Designing a minibinder for a phosphoglycerate mutase-like protein

The binder covers a surface of helices and loops on a phosphoglycerate mutase-like protein from Roseobacteraceae, where exposed prolines and aromatic rings lie beside charged side chains. All structures and binding effects here are computed, not measured, and may be mistaken.

Target sequence: MSALIFITHPEVKVDAARPVTDWELSETGCARAERFARSTLLANVTSIWASEERKAQQTADYIARQTGVPLQTDSNLGENDRTATGFLPPPEFEAAADEFFSKPDTAFRGWETARAAQGRIENAVRGIAAHHETGDLAIVSHGAVGTLLYCAFTGLPINRAYDQPSQGHYWTADLSDLKPRHHWILI

Starting binder: MSDFEFTEEQKKRYLSLILSNPDDAEELFFDALKKEGIDPDSEAVIIFAHEAFRLLRMLRYSYK

Computed backbone of the complex, before any changes:
């Protein structure tokens, strides 16, 4: 059964002086992405899509180079828009993320709402999947939207408990019905 | 719906495993669940893992 493989980027170099969308994979993140690209999980991939964010494109580039499959991009695969606050230190970010997931119809300090982000990622992924023909489809995106999509495709309410434990995970779904086969697995 | 719940002894053991092995915590935790026949996709595991790894991230931040 052909699969959707939804992948999040691994560790990044945090740079509070730069926009989050420009952050690059750390040395560790690059090593993990390169190792994951050689996984037999990706052996039947025939289409690769990534968000337009730098770290996602870097992750997808390892997969594209390994598989020989061209990389395509879609800005609607981007993370929830948090530009209204800029960089938040980890304790403050954890509190903000809790608010974002717990109140999905309310804009936390000008962020894209969880409901809006869920609709955006769902529409983007369904659109890509609808035009996908044969083989497995790899999508490289981000943790928050990936968790929101998992909730939508599984039929669960939006809840941060379903978030990935750390950066760099995947879940797979059958392309026939987009039902996830499992929760986040480490790349 | 699964009714699986961790015992208090399991919670202490798994949390200790995670916090004592910060660089390998996730792999060791899910490997241990597999060996004990615990479904990693059960709601109890999902909730426990979320809270445990949140704690680990906060502790690692405090020591940087």
């Amino acid at each position: 059964m052909s699969a959707l493989i939804f992948i999040t980027h691994p560790e990044v170099k945090v740079d509070a002086a730069r926009p989050v969308t420009d952050w690059e994979l750390s040395e560790t993140g690059c090593a993990r992405a390169e190792r994951f690209a050689r996984s037999t999980l990706l052996a039947n991939v025939t289409s690769i899509w990534a968000s337009e964010e730098r770290k996602a494109q870097q992750t997808a580039d390892y997969i594209a180079r390994q598989t020989g499959v061209p990389l395509q991009t879609d800005s609607n695969l981007g993370e929830n828009d948090r530009t209204a606050t800029g960089f938040l230190p980890p304790p403050e970010f954890e509190a903000a993320a809790d608010e974002f997931f717990s109140k999905p119809d309310t804009a936390f300090r000008g962020w894209e709402t969880a409901r809006a982000a869920q609709g955006r990622i769902e529409n983007a992924v369904r659109g890509i999947a609808a035009h996908h023909e044969t083989g497995d489809l790899a999508i490289v995106s981000h943790g928050a939207v990936g968790t929101l999509l998992y909730c939508a495709f599984t039929g669960l309410p939006i809840n941060r408990a379903y978030d990935q434990p750390s950066q760099g995970h995947y879940w797979t779904a059958d392309l026939s019905d987009l039902k996830p086969r499992h929760h986040w697995i480490l790349i | 719906m699964s009714d699986f719940e961790f015992t208090e002894e399991q919670k202490k053991r798994y949390l200790s495993l995670i916090l004592s092995n910060p660089d390998d915590a996730e792999e060791l935790f899910f490997d241990a669940l597999k060996k004990e026949g615990i479904d990693p996709d059960s709601e109890a595991v999902i909730i426990f893992a979320h809270e445990a790894f949140r704690l680990l991230r906060m502790l690692r931040y405090s020591y940087k």

Each trial changes binder residues in the current lead, initially this starting design, and is judged against that lead.

1. Q: What happens with glutamine in place of Arg57 and phenylalanine in place of Tyr61? A: Binding is predicted to be greatly impaired, with no reliable bound structure. Arg57, on the binder's third helix, pairs with target Glu94 and hydrogen-bonds to the Pro165 backbone. Loop residue Tyr61 rests on target Pro90 and Pro91. Losing the salt bridge may matter, but neither change is tested alone.

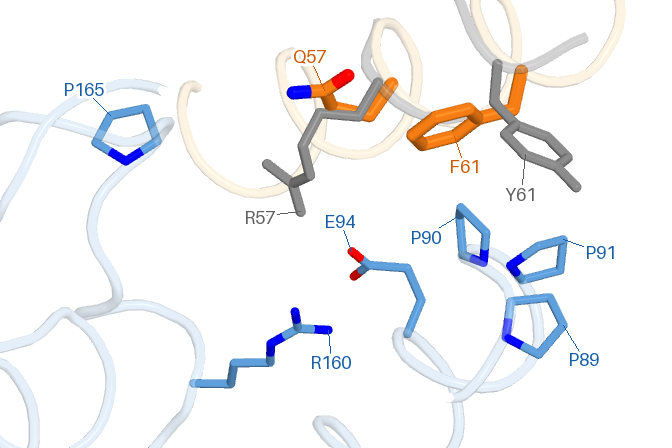
Gln57 and Phe61 near target Pro90, Glu94 and Pro165, with old side chains gray, new ones orange and target residues blue. Here and below, any dashes link polar atoms that lie close in one sampled model; the text goes by what most predictions agree on, which may be fewer bonds.

2. Q: How does tryptophan in place of Phe53, with serine in place of Arg54, fare? A: The pair is predicted to be strongly deleterious, and the binder finds no dependable placement. Both sit on helix 3. Serine cannot reproduce Arg54's salt bridges to target Glu94 and Asp98, and tryptophan may crowd target Pro165, which Phe53 covers.

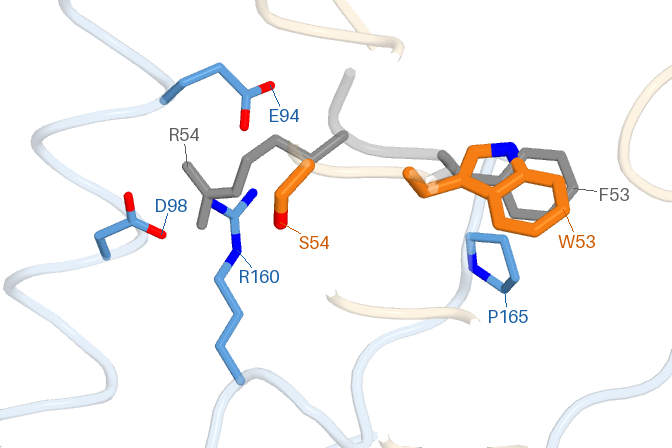
Trp53 and Ser54 with target Glu94, Asp98 and Pro165.

3. Q: What about tyrosine in place of Glu43, leucine in place of Phe53 and serine in place of Arg57? A: This variant is far less likely to bind, by the model, which cannot place it convincingly. Glu43, early in helix 3, only grazes target Tyr162. Removing Phe53's ring and Arg57's charge seems the likelier cost.

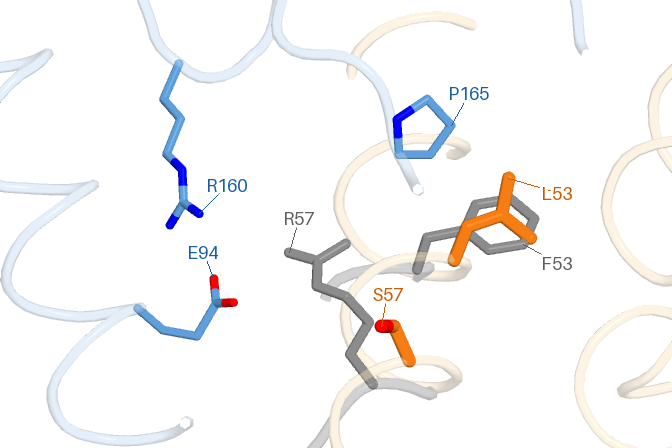
Leu53 and Ser57 with target Glu94 and Pro165.

4. Q: What follows from methionine in place of Phe53 and arginine in place of Tyr61? A: The pair is predicted to be neutral, and the lead stays. Methionine, flexible and nonpolar, still covers target Pro165. Arg61 merely brushes target Pro90, while binder Glu43 gains a hydrogen bond to target Tyr162. Neither ring appears essential here.

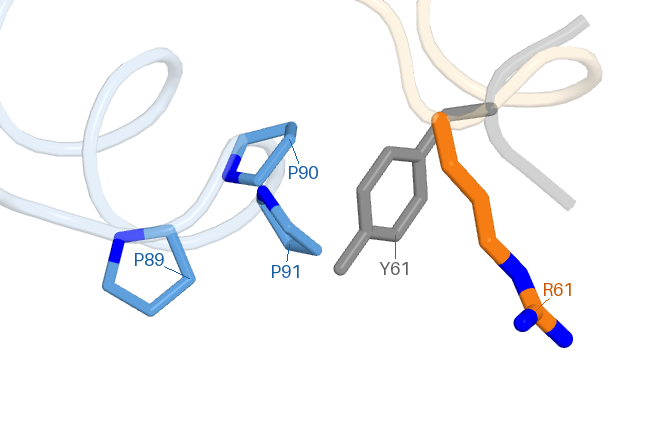
Arg61 beside target Pro89, Pro90 and Pro91.

5. Q: What is the effect of leucine in place of Glu26 and tyrosine in place of Glu43? A: These changes are expected to reduce affinity sharply, leaving no trustworthy complex. Glu26, on helix 2, hydrogen-bonds to target Ser166 and His169, which leucine's side chain cannot do. Tyr43 could also contribute.

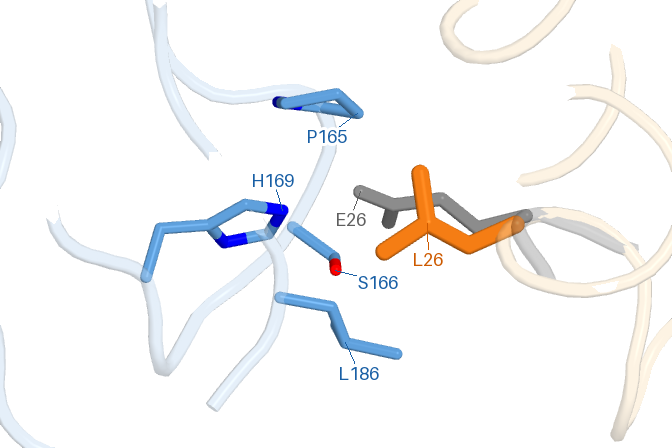
Leu26 laid onto the earlier pose, near target Ser166, His169 and Leu186.

6. Q: How does proline in place of Glu26, with aspartate in place of Tyr61, compare? A: Binding is predicted to be severely impaired, and the binder's position is uncertain. Proline also forfeits Glu26's hydrogen bonds and may distort the helix. Aspartate offers little nonpolar surface for target Pro90 and Pro91.

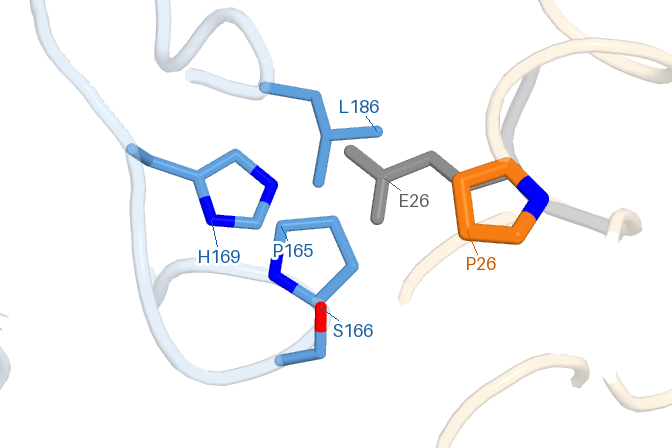
Pro26 laid onto the earlier pose, near target Ser166 and His169.

7. Q: What comes of arginine in place of Glu27, phenylalanine in place of Ile47 and serine in place of Lys64? A: Together they are expected to enhance affinity, and this becomes the current lead. None of the old residues holds a steady contact, but Phe47 reaches from helix 3 to target Ala161 and Tyr162. Binder Glu43 and Tyr61 gain hydrogen bonds to target Tyr162 and Glu94 respectively, while binder Met58 leaves target Pro91. The larger ring plausibly helps, though it is not tested separately.

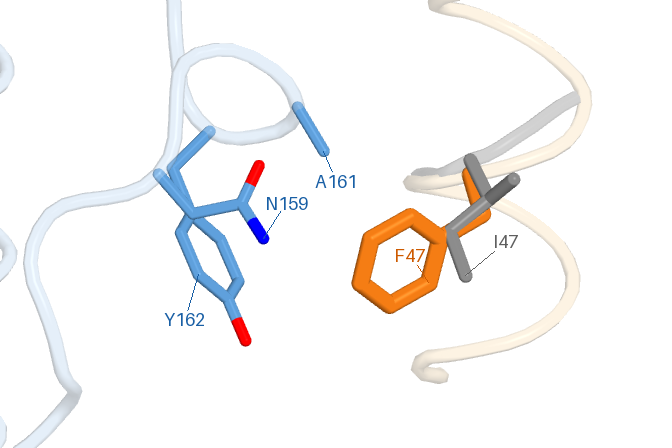
Phe47 with target Asn159, Ala161 and Tyr162.

8. Q: What happens with valine in place of Ala49 and proline in place of Leu55? A: The pair is predicted to improve binding and is carried forward. Both lie in helix 3. Valine reaches target Pro165, as alanine did not; position 55 has no lasting contact before or after. The binder shifts: its Tyr61 trades target Pro91 for Val14 and Trp23, and its Glu26 and Arg57 lose contacts with Pro165. Added packing may help, but the contacts leave proline's role unexplained.

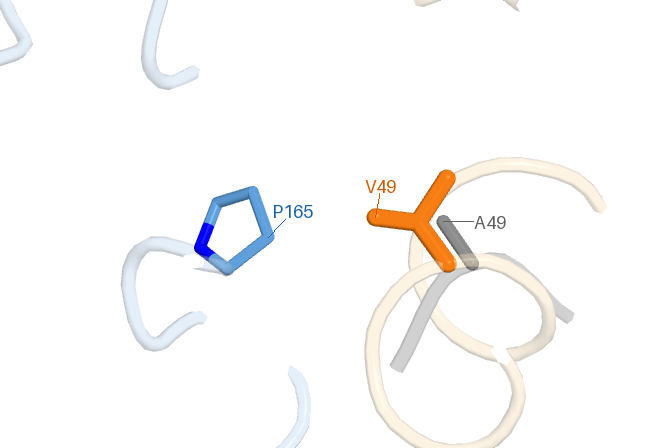
Val49 beside target Pro165.

9. Q: What about aspartate in place of Ile46 and methionine in place of Phe53? A: The outcome is predicted to be highly deleterious, with no credible docking. Ile46, on helix 3, nestles against target Tyr162 and His183. Since methionine was tolerated in trial 4, on an earlier lead, suspicion falls on putting a charge between those rings.

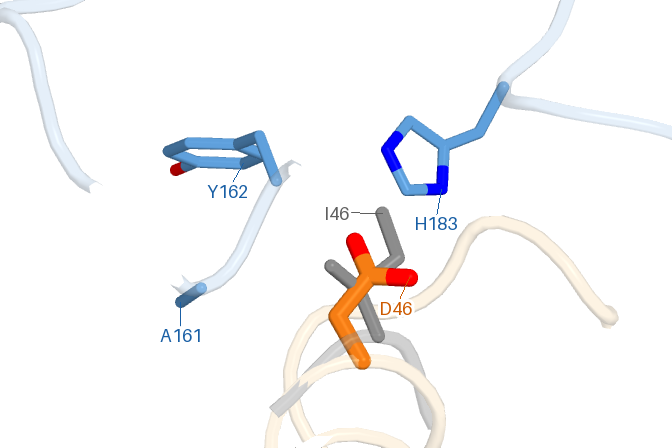
Asp46 laid onto the earlier pose, near target Tyr162 and His183.

10. Q: How does phenylalanine in place of Ile46, with asparagine in place of Arg54, fare? A: The variant is much less likely to bind, by the model, and has no well-defined bound arrangement. Phenylalanine may be too bulky for Ile46's spot, and neutral asparagine cannot form salt bridges with target Glu94 and Asp98.

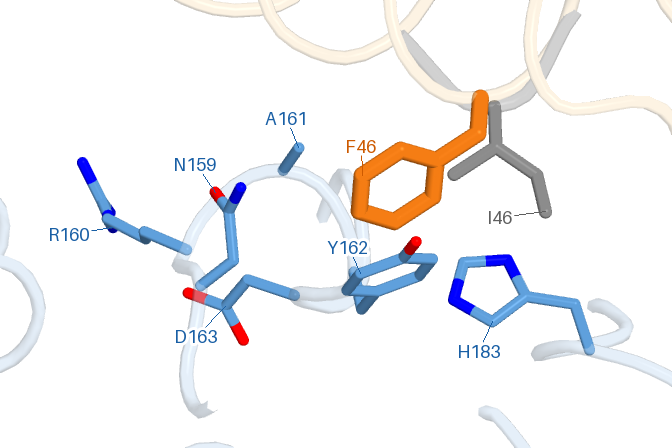
Phe46 laid onto the earlier pose, near target Ala161, Tyr162 and His183.

11. Q: What follows from phenylalanine in place of Glu43 and glutamate in place of Arg57? A: They are expected to reduce affinity greatly. Phe43 exchanges a hydrogen bond to target Tyr162 for packing on it and Leu156, while binder Phe47 loses Tyr162. Glu57 touches target Ser166 instead of pairing with Glu94, whose like charge probably repels it.

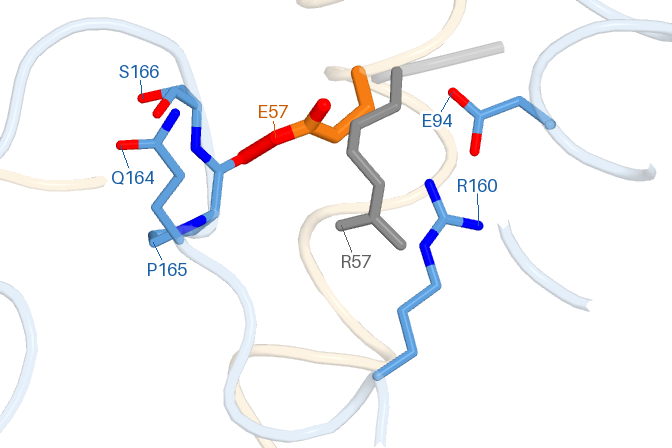
Glu57 with target Glu94, Arg160 and Ser166.

12. Q: What is the effect of asparagine in place of Asp41 and glycine in place of Ser64? A: The pair is predicted to be neutral and is not kept. Like aspartate, loop residue Asn41 lies against target His182 and hydrogen-bonds to the His183 backbone, so the charge seems dispensable. Terminal Ser64 has only glancing contacts to lose.

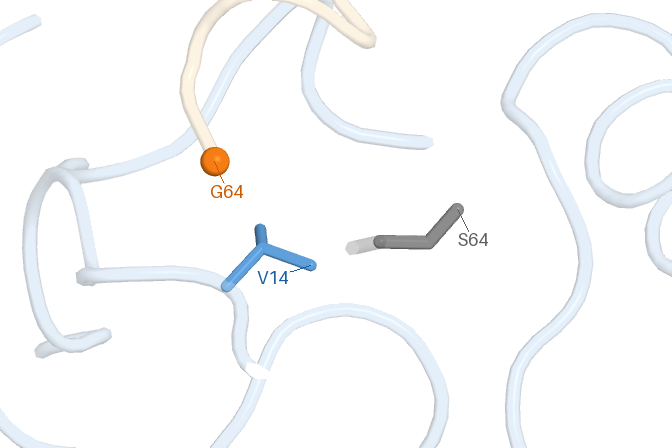
Gly64 near target Val14, with the old binder laid onto the new pose.

13. Q: What comes of glycine in place of Tyr61 and asparagine in place of Ser62? A: The pair is predicted to be beneficial and becomes the current lead. Glycine gives up Tyr61's packing on target Val14, Trp23, Phe87 and Pro90, but binder Tyr63 takes over at Val14 and Phe87 and hydrogen-bonds to the Leu88 backbone. Where serine only skimmed target Gln167, Asn62 bonds to the backbone of Gln164 and Gln167. Glycine's flexibility may let the tail settle this way.

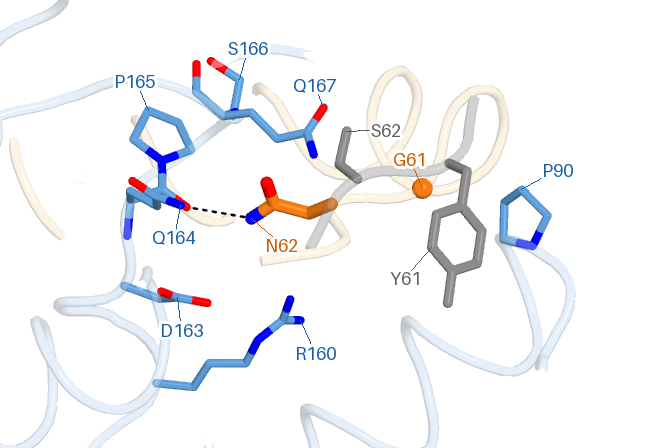
Gly61 and Asn62 with target Pro90, Gln164, Ser166 and Gln167.

14. Q: How does tyrosine in place of Arg57, with glutamine in place of Arg60, compare? A: Binding is predicted to be impaired. Tyr57 still touches target Glu94, but both Arg57's and binder Arg54's salt bridges to it vanish, apparently outweighing new hydrogen bonds from the tail. Position 60, on helix 3, only grazes target Pro90 either way.

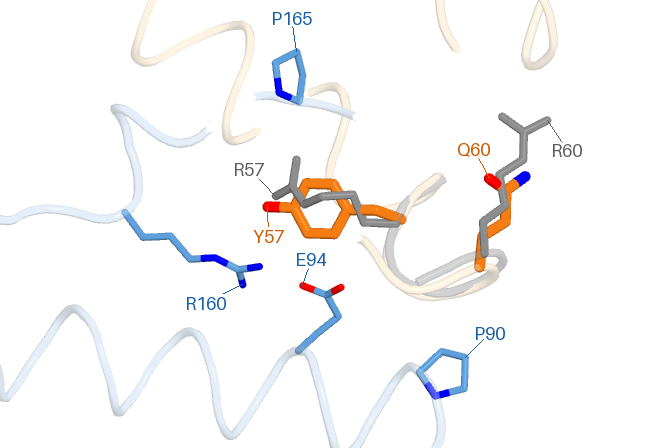
Tyr57 and Gln60 with target Pro90, Glu94 and Pro165.

15. Q: What happens with histidine in place of Asp41 and glutamate in place of His50? A: These changes are expected to reduce affinity. His41 lies against target His182 and Ile185 but drops the bond to the His183 backbone. Glu50, on helix 3, loses histidine's bond to the target Arg160 backbone and brings negative charge near Asp98. Binder Arg54 also parts from target Glu94. Either change could be responsible.

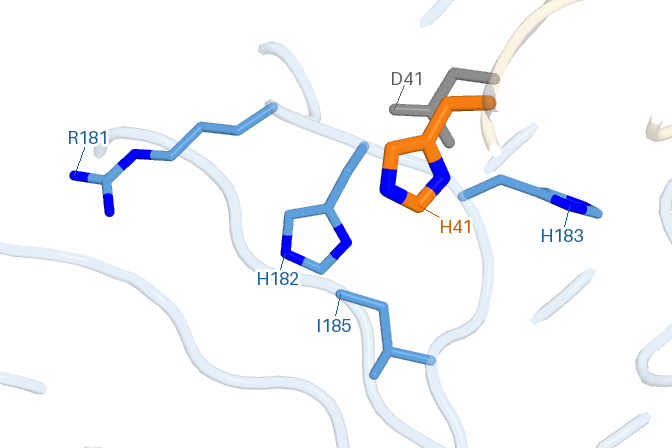
His41 with target His182, His183 and Ile185.

The best design is the lead from trial 13, predicted to bind far better than the start. It carries Arg27, Phe47, Val49, Pro55, Gly61, Asn62 and Ser64.

Final binder: MSDFEFTEEQKKRYLSLILSNPDDAERLFFDALKKEGIDPDSEAVIFFVHEAFRPLRMLRGNYS

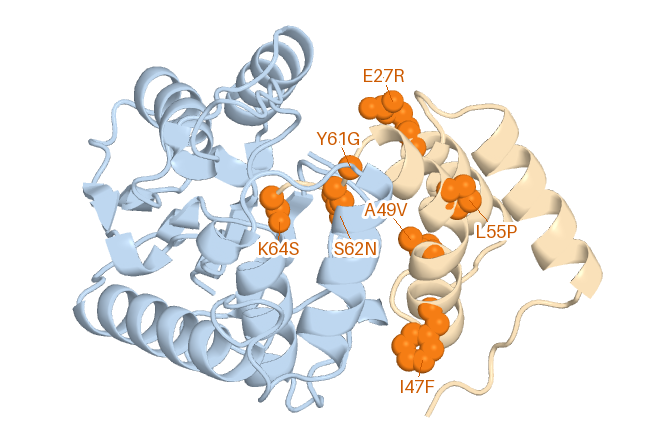
The final complex, with the target pale blue, the binder pale orange and side chains that differ from the start as orange spheres.

The predictions favor arginines at binder positions 54 and 57, facing the target's acidic Glu94 and Asp98 patch. They favor nonpolar side chains along helix 3: Ile46 and Phe47 around target Tyr162, and Val49 with phenylalanine, or possibly methionine, at 53 over target Pro165. Hydrogen bonds come from binder Glu26, Glu43, His50 and aspartate or asparagine at 41. In the tail, the favored arrangement has Gly61, Asn62 bonding to target backbone, and Tyr63 against the target's nonpolar Val14, Trp23 and Phe87.

Changes to avoid, though each was tested alongside others, are removing either arginine, placing acids at 50 or 57, stripping Glu26's hydrogen bonds, and putting a charge or a ring at 46 or a ring at 43.